An antibody Fv against an ArsD family arsenic metallochaperone

The target was an ArsD family arsenic metallochaperone from Rhodocyclales.

Target sequence: MEKSVKKIQVFDSAQPTGSGADAGNLAVFADDLAWVAQQGYVVERFNHGLQPLAFAGNPIVKRELDSAGEAALPLIVLNGELALSGRYPNRDELARWMNGAPVPASECCSGGRCC

Starting Fv, numbered sequentially along each chain: VH: QVQLQESGPGLVQPSQSLSITCTVSGFSLTSFAFHWVRQSPGKGLEWLGVIYDFDSLQYNAAFISRLSISKDNSKSQVFFKMNSLQTNDTAIYFCVRGGESSSNPEYWGQGTLVTVSA VL: DVLMTQTPLSLPVSLGDQASISCRSSQTLLHRNGNNYLEWYLQKPGQSPKLLIYKASNRASGVPDRFSGSGSGTDFTLKISRVEAADLGVYYCFQRLSNPATFGGGTKLEIK

In silico complex, binder last:
Amino acid sequence: MEKSVKKIQVFDSAQPTGSGADAGNLAVFADDLAWVAQQGYVVERFNHGLQPLAFAGNPIVKRELDSAGEAALPLIVLNGELALSGRYPNRDELARWMNGAPVPASECCSGGRCC
Amino acid sequence: QVQLQESGPGLVQPSQSLSITCTVSGFSLTSFAFHWVRQSPGKGLEWLGVIYDFDSLQYNAAFISRLSISKDNSKSQVFFKMNSLQTNDTAIYFCVRGGESSSNPEYWGQGTLVTVSA
Amino acid sequence: DVLMTQTPLSLPVSLGDQASISCRSSQTLLHRNGNNYLEWYLQKPGQSPKLLIYKASNRASGVPDRFSGSGSGTDFTLKISRVEAADLGVYYCFQRLSNPATFGGGTKLEIK
Repeated sequence: MEKSVKKIQVFDSAQPTGSGADAGNLAVFADDLAWVAQQGYVVERFNHGLQPLAFAGNPIVKRELDSAGEAALPLIVLNGELALSGRYPNRDELARWMNGAPVPASECCSGGRCC
Repeated sequence: QVQLQESGPGLVQPSQSLSITCTVSGFSLTSFAFHWVRQSPGKGLEWLGVIYDFDSLQYNAAFISRLSISKDNSKSQVFFKMNSLQTNDTAIYFCVRGGESSSNPEYWGQGTLVTVSA
Repeated sequence: DVLMTQTPLSLPVSLGDQASISCRSSQTLLHRNGNNYLEWYLQKPGQSPKLLIYKASNRASGVPDRFSGSGSGTDFTLKISRVEAADLGVYYCFQRLSNPATFGGGTKLEIK
């Protein structure tokens, strides 16, 4: 299954950082993940406290946790390779990983001088 | 066509627990957010919490001590449990699926009325 | 909690009028990613709310282009260019940048 589809795996800490770690801002990354899923990726998220076997069963995740402990989380594994450790990506980073860095085209150039 | 149907008890006595099952049908499921929202005459619309995927949860802090949200992807069901109900918990409870490209509440169920009365 | 203040509470109109509904938040809804985490919903009598606008200015699927959302930061506006009978009901703004996500108190659009 994993070999036939593009996949992003997110490994969250057992307790995402409280008010200071954007607990209310998890909607921001969740929206970005919904967009990733719309691009055809399989999205999986794991919580260290609830699914420790998923962490231990992934050699990349185990290596990062053995090295840095909880400071390694969140971990982002893209297509079986470590993409990010210790913070969540923004949408521009996700776009670069999936399709390269998109540059928004200027929408000017109708009728006269563009912006 | 995305459809959500809440199934709840209707009447609950004070101090008891509320359990609601939301059954989803439509296109094949991928990673979707599911919100719970209630509506009452006294407080209007209140957001209660969201489950973004299997284990990514946020609860409204006012409810976190007595609220549990979970889901079973194989049955296309989302579960809502709230303990220690009081009469001011009387409301219509909605299960709401997030959008395809954003996790904002988009597809609302019909809602289920829960009355808390002695 | 982020307080969402809608004005007016009631907006009587004639069919065909332009309508404008305001929503103000007690905190900015603009994230450093450039998005405003503000939605607009319409609830018709006896029905569940329906999404009209997400992220301040994007129309949801199937929403007519006579609905438009604008604003940024703390001040947001929903405009209806030509009110139809199907547009009558209660409009709610909603923020989901800060936990808890919160709704406005509603604006009732009704025939005068």

All structures and binding outcomes described here were computed, and none was measured in a laboratory.

In the first candidate, glutamate in place of VH Ser56 rendered the binder neither more nor less potent in the prediction. The serine, in CDR-H2, had rested against Arg45 of the target. Glutamate kept that contact and added a salt bridge to the arginine, but it also came close to the like charge of target Asp12. Attraction and repulsion may have cancelled, and the starting design remained the current lead.

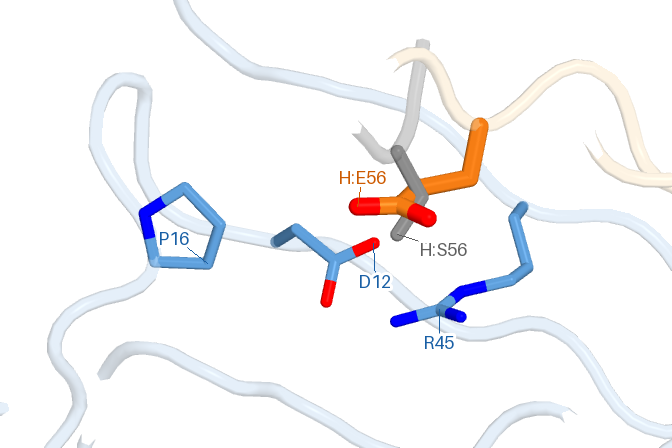
Glutamate (orange) in place of VH Ser56 (gray), with target Asp12, Pro16 and Arg45 (blue). Throughout, dashed lines are the polar contacts of just the one model drawn; the description keeps to bonds found in a majority of the models.

With arginine in place of VH Tyr52 and threonine in place of VL Leu97, the binder was predicted to grip the target worse. The tyrosine had lain against target Ala30, while the CDR-L3 leucine had only grazed target Gly24, Asn25 and Val28. The mutant could not be placed reliably, so its contacts were unknown. A flexible, charged arginine is probably a poor substitute for a ring covering a methyl group, but either mutation could have been responsible. Neither was kept.

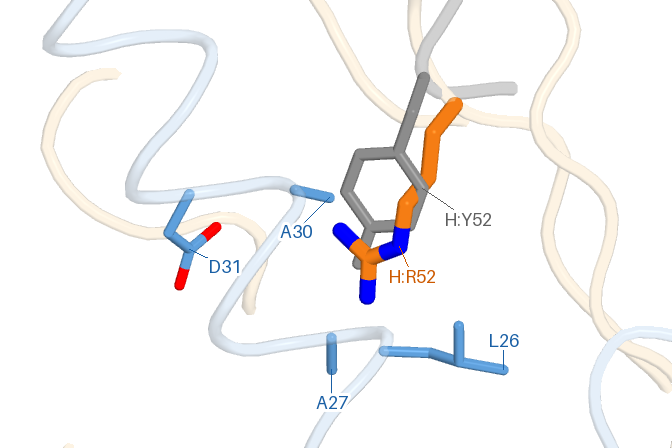
Arginine in place of VH Tyr52, with target Leu26, Ala27, Ala30 and Asp31.

The mutant with histidine in place of VL Lys55 was expected to bind about as avidly as the current lead. This CDR-L2 lysine had formed a salt bridge with target Asp31 while sitting near the positive charge of target Arg91. The shorter, mostly neutral histidine made no lasting contact with the target. Giving up an attraction together with a repulsion plausibly left the balance unchanged, and the lysine stayed.

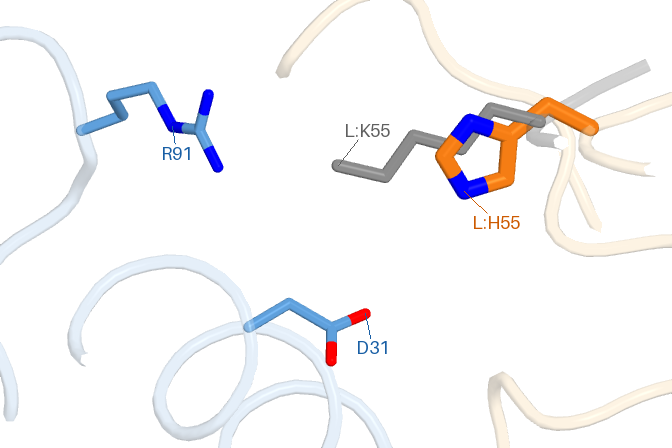
Histidine in place of VL Lys55, with target Asp31 and Arg91.

A candidate carrying glycine in place of VH Ser101 and alanine in place of VH Ser102 outperformed the current lead in predicted binding. Position 101 of CDR-H3 brushed target Asp31, Ala34, Trp35 and Gln38 both before and after. At position 102, a hydrogen bond to Asp31 gave way to glancing contact with Asp31 and Ala34. These contacts did not explain the gain, although smaller side chains may have let the loop settle more easily against the target helix. The pair was carried forward, with neither mutation tested alone.

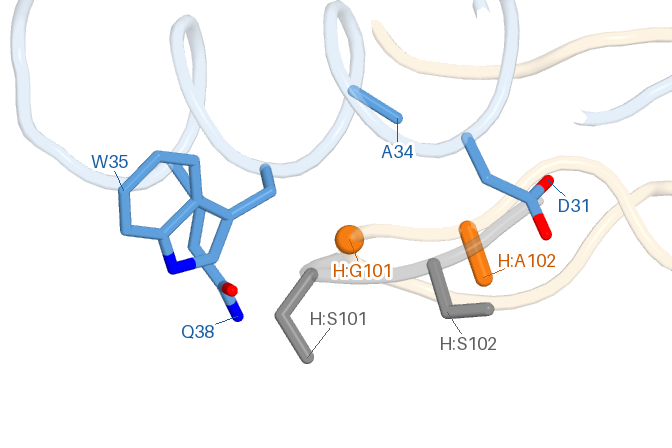
Glycine and alanine in place of VH Ser101 and Ser102, with target Asp31, Ala34, Trp35 and Gln38.

Tryptophan in place of VH Gly101, together with methionine in place of VL Tyr37, seemed to hurt modelled binding severely. The glycine had lain just off the target helix, and the CDR-L1 tyrosine had covered target Ala27 and Val28. No dependable arrangement of the complex emerged. A bulky indole may have crowded the helix, or a flexible methionine may have failed to replace the flat ring. Both were discarded.

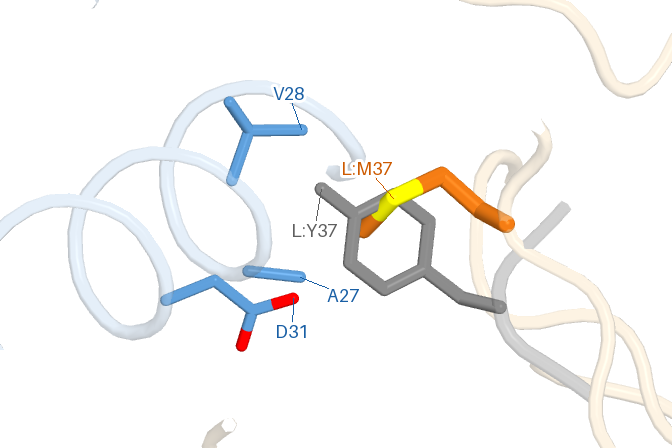
Methionine in place of VL Tyr37, with target Ala27, Val28 and Asp31.

Isoleucine in place of VL Asn33, when introduced into the current lead, appeared strongly unfavorable to predicted binding. The asparagine had made only marginal contact with target Val28, and the mutant's position on the target was uncertain. So light a contact did not account for so large a loss. Asparagine can support turn conformations that a beta-branched residue tolerates badly, so the cause may have been the shape of CDR-L1. The asparagine was retained.

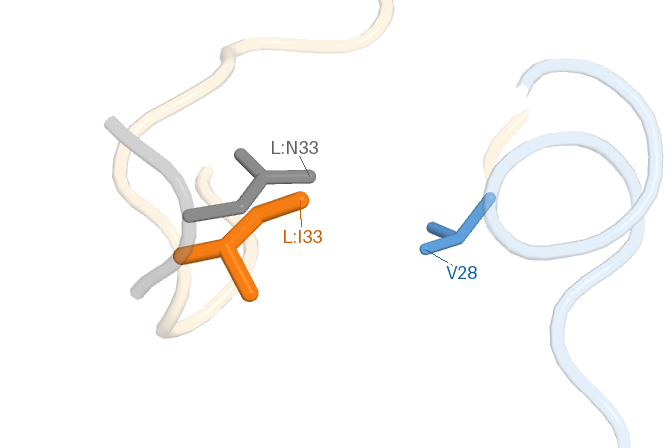
Isoleucine in place of VL Asn33, with target Val28.

Methionine in place of VH Gln58 and arginine in place of VH Gly101 rendered the binder less potent in the model. The CDR-H2 glutamine had leaned on target Leu26, and the glycine had skirted the helix from Asp31 to Gln38. Methionine might suit a leucine neighbor, but it gives up the hydrogen bonding of an amide, while arginine adds both bulk and charge. Without a trustworthy structure, neither effect could be traced, and the pair was set aside.

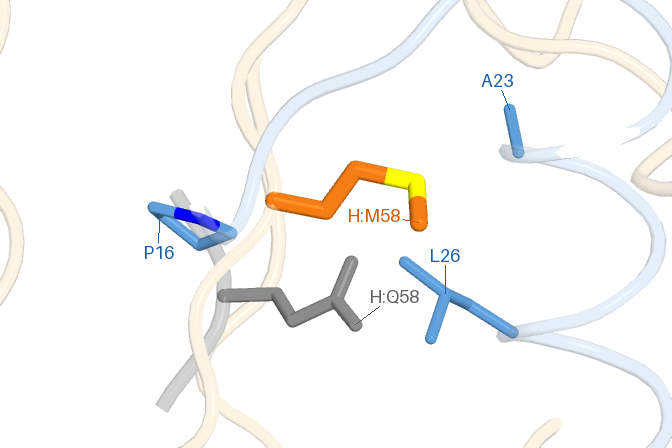
Methionine in place of VH Gln58, with target Pro16, Ala23 and Leu26.

With arginine in place of VH Gly101 as the only mutation, the binder was predicted to grip the target worse. The long side chain lay against target Gln38, which the glycine had hardly reached, yet the closer contact brought no benefit. This suggested that the loop needed a small or conformationally permissive residue here. It also meant that the arginine could have explained the preceding loss, leaving the effect of methionine at VH 58 unresolved. Glycine stayed.

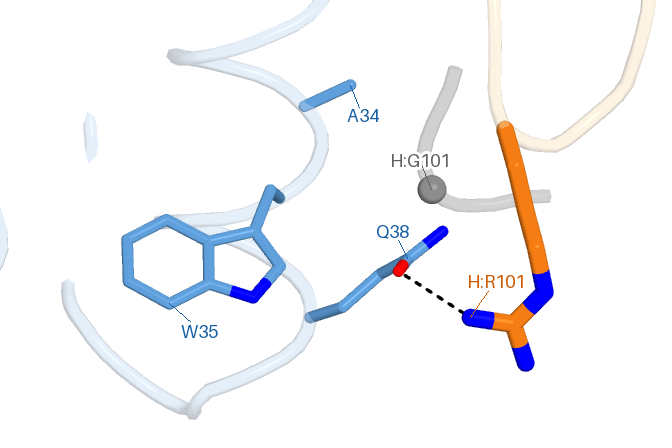
Arginine in place of VH Gly101, with target Ala34, Trp35 and Gln38.

The mutant with glycine in place of both VL Tyr37 and VL Asn99 was expected to bind far less avidly than the current lead. The tyrosine had covered target Ala27 and Val28, whereas the CDR-L3 asparagine had merely brushed target Gly24 and Leu26. The new contacts could not be established. Removing the ring probably uncovered a nonpolar patch, and two glycines may also have loosened the loops, but their shares could not be separated. The candidate was dropped.

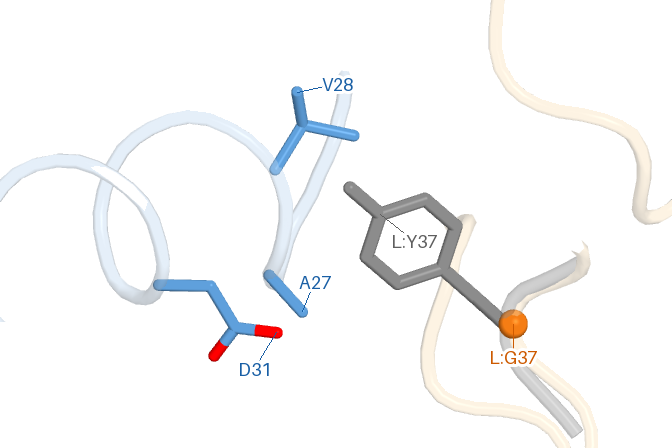
Glycine in place of VL Tyr37, overlaid on the earlier design's pose, with target Ala27, Val28 and Asp31.

A candidate carrying phenylalanine in place of VH Leu57 and glutamate in place of VL Leu97 fell far short of the current lead in predicted binding. VH Leu57 had met target Leu50, and VL Leu97 had rested on target Asn25 while forming a backbone-to-backbone hydrogen bond with Leu26. The model gave no convincing placement for the mutant. A larger ring may have fitted poorly, or a carboxylate may have been unwelcome on a face already bearing several acidic residues. Both leucines were kept.

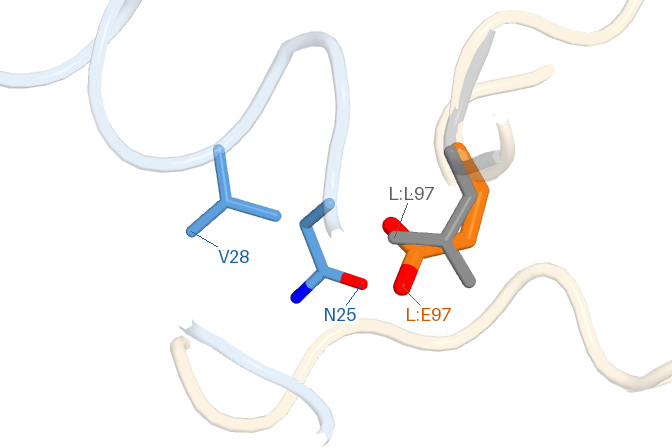
Glutamate in place of VL Leu97, overlaid on the earlier design's pose, with target Asn25 and Val28.

Threonine in place of VH Leu57, combined with phenylalanine in place of VL Tyr37, seemed to hurt predicted binding. Threonine offered less nonpolar surface than the leucine that had met target Leu50. Phenylalanine preserved the ring that had covered target Ala27 and Val28, but lacked its hydroxyl. The resulting pose was unreliable, and neither mutation was adopted. The loss was milder than with methionine or glycine at VL 37, hinting that the ring mattered, although each of those candidates carried a different second mutation.

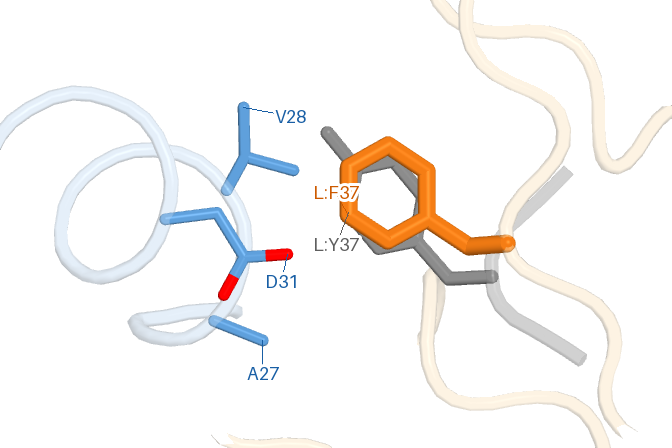
Phenylalanine in place of VL Tyr37, with target Ala27, Val28 and Asp31.

Asparagine in place of VH Phe54 and arginine in place of VL Asn99 appeared unfavorable to computed binding. The new CDR-H2 asparagine still lay against target Arg45, as the phenylalanine had. The new arginine added only a faint touch of target Pro16 to those of Gly24 and Leu26. An aromatic face can stack on a guanidinium group more extensively than a small amide can, which may have contributed, but the two mutations were not separated. The current lead stood.

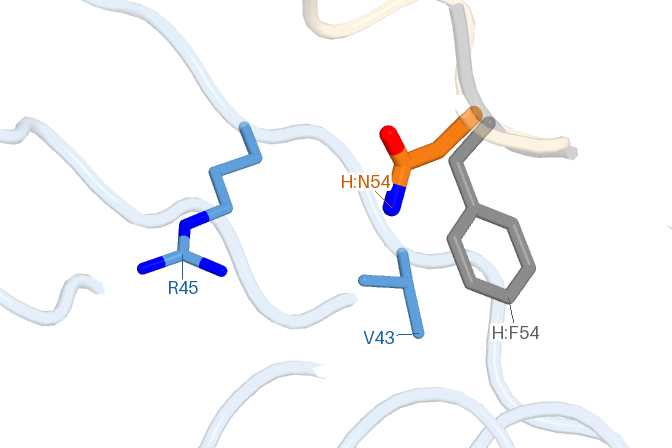
Asparagine in place of VH Phe54, with the old binder overlaid on the new pose, beside target Val43 and Arg45.

Threonine in place of VH Ser103 rendered the binder more potent in the prediction. Like the serine, it sat against target Ala30 and made two kinds of hydrogen bond to Asp31, one through the backbone. Elsewhere, VH Phe54 gained contact with target Ala37. Threonine retained the hydroxyl while adding a methyl group, which may have filled space beside the helix or steadied CDR-H3. This candidate became the current lead.

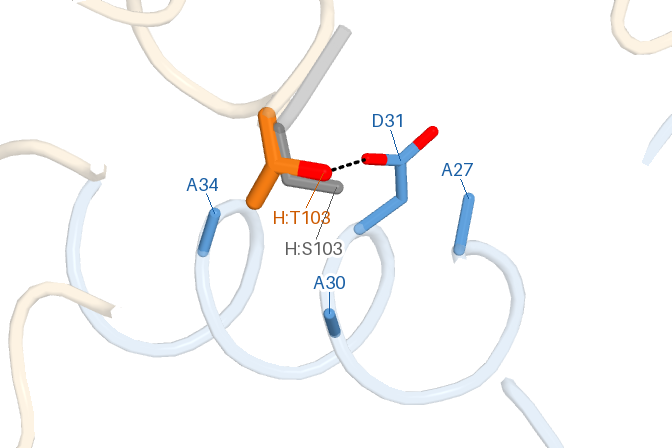
Threonine in place of VH Ser103, with target Ala27, Ala30, Asp31 and Ala34.

With valine in place of VH Ser56, the binder was predicted to grip the target better. Both residues rested on target Arg45, while nearby VH Phe54 exchanged its contacts with target Leu33 and Ala37 for one with Glu44. Valine plausibly offered more nonpolar surface to the arginine's aliphatic stem without bringing a negative charge near target Asp12, as glutamate had done. The mutation was carried forward.

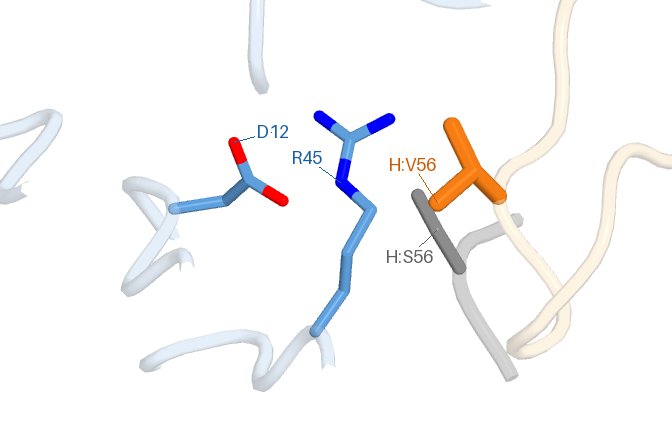
Valine in place of VH Ser56, with target Asp12 and Arg45.

The mutant with methionine in place of VH Phe34 and proline in place of VH Asp53 was expected to bind more avidly than the current lead. Neither position, in CDR-H1 and CDR-H2 respectively, made sustained contact with the target before or after. However, VH Gln58 gained hydrogen bonds to the backbone of target Gly24 and Leu26, and VL His31 gained one to target Asp22. The effect was presumably indirect, perhaps through repacking beneath the loops or stiffening of CDR-H2. Both mutations were kept, their individual contributions unknown.

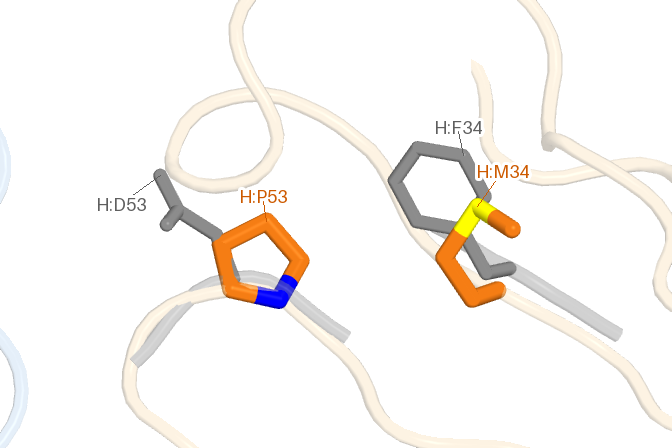
Methionine and proline in place of VH Phe34 and Asp53, with no target residue near enough to be drawn.

This last candidate was the best overall, with a confidently modelled interface and far better predicted binding than the starting design. It carried Met34, Pro53, Val56, Gly101, Ala102 and Thr103 in VH, and its VL was unchanged.

Final sequence: VH: QVQLQESGPGLVQPSQSLSITCTVSGFSLTSFAMHWVRQSPGKGLEWLGVIYPFDVLQYNAAFISRLSISKDNSKSQVFFKMNSLQTNDTAIYFCVRGGEGATNPEYWGQGTLVTVSA VL: DVLMTQTPLSLPVSLGDQASISCRSSQTLLHRNGNNYLEWYLQKPGQSPKLLIYKASNRASGVPDRFSGSGSGTDFTLKISRVEAADLGVYYCFQRLSNPATFGGGTKLEIK

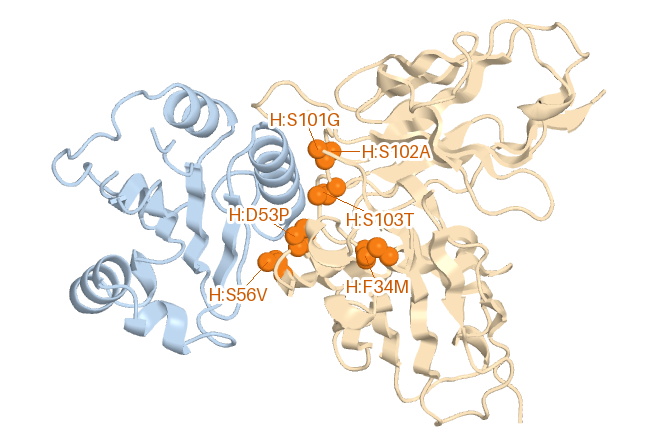
The whole final complex, with the target in pale blue, the binder in pale orange and the side chains that differ from the start as orange spheres.

The predictions favored a binder that met target Asp31 with hydrogen bonds and positive charge, supplied by VH Thr103, VL Arg96 and VL Lys55. The lysine, close to target Arg91, could be exchanged for histidine without evident cost. Around that polar center, the aromatic rings of VH Tyr52 and VL Tyr37 covered target Ala30 and Val28. At one edge, VH Phe54 lay along the target strand from Val43 to Arg45, and a compact nonpolar residue at VH 56 suited Arg45. At the other, VH Gln58, VL His31 and the backbone at VL Arg96 and Leu97 hydrogen-bonded to the target stretch from Asp22 to Leu26.

The predictions also favored small residues at VH 101 and 102, and methionine with proline at VH 34 and 53. They argued against arginine at VH 101 and isoleucine at VL 33, and gave no reward for a salt bridge that brought glutamate near target Asp12. On the weaker evidence of paired mutations, they discouraged tryptophan at VH 101 and the replacement of the contacting aromatics or of the leucines at VH 57 and VL 97.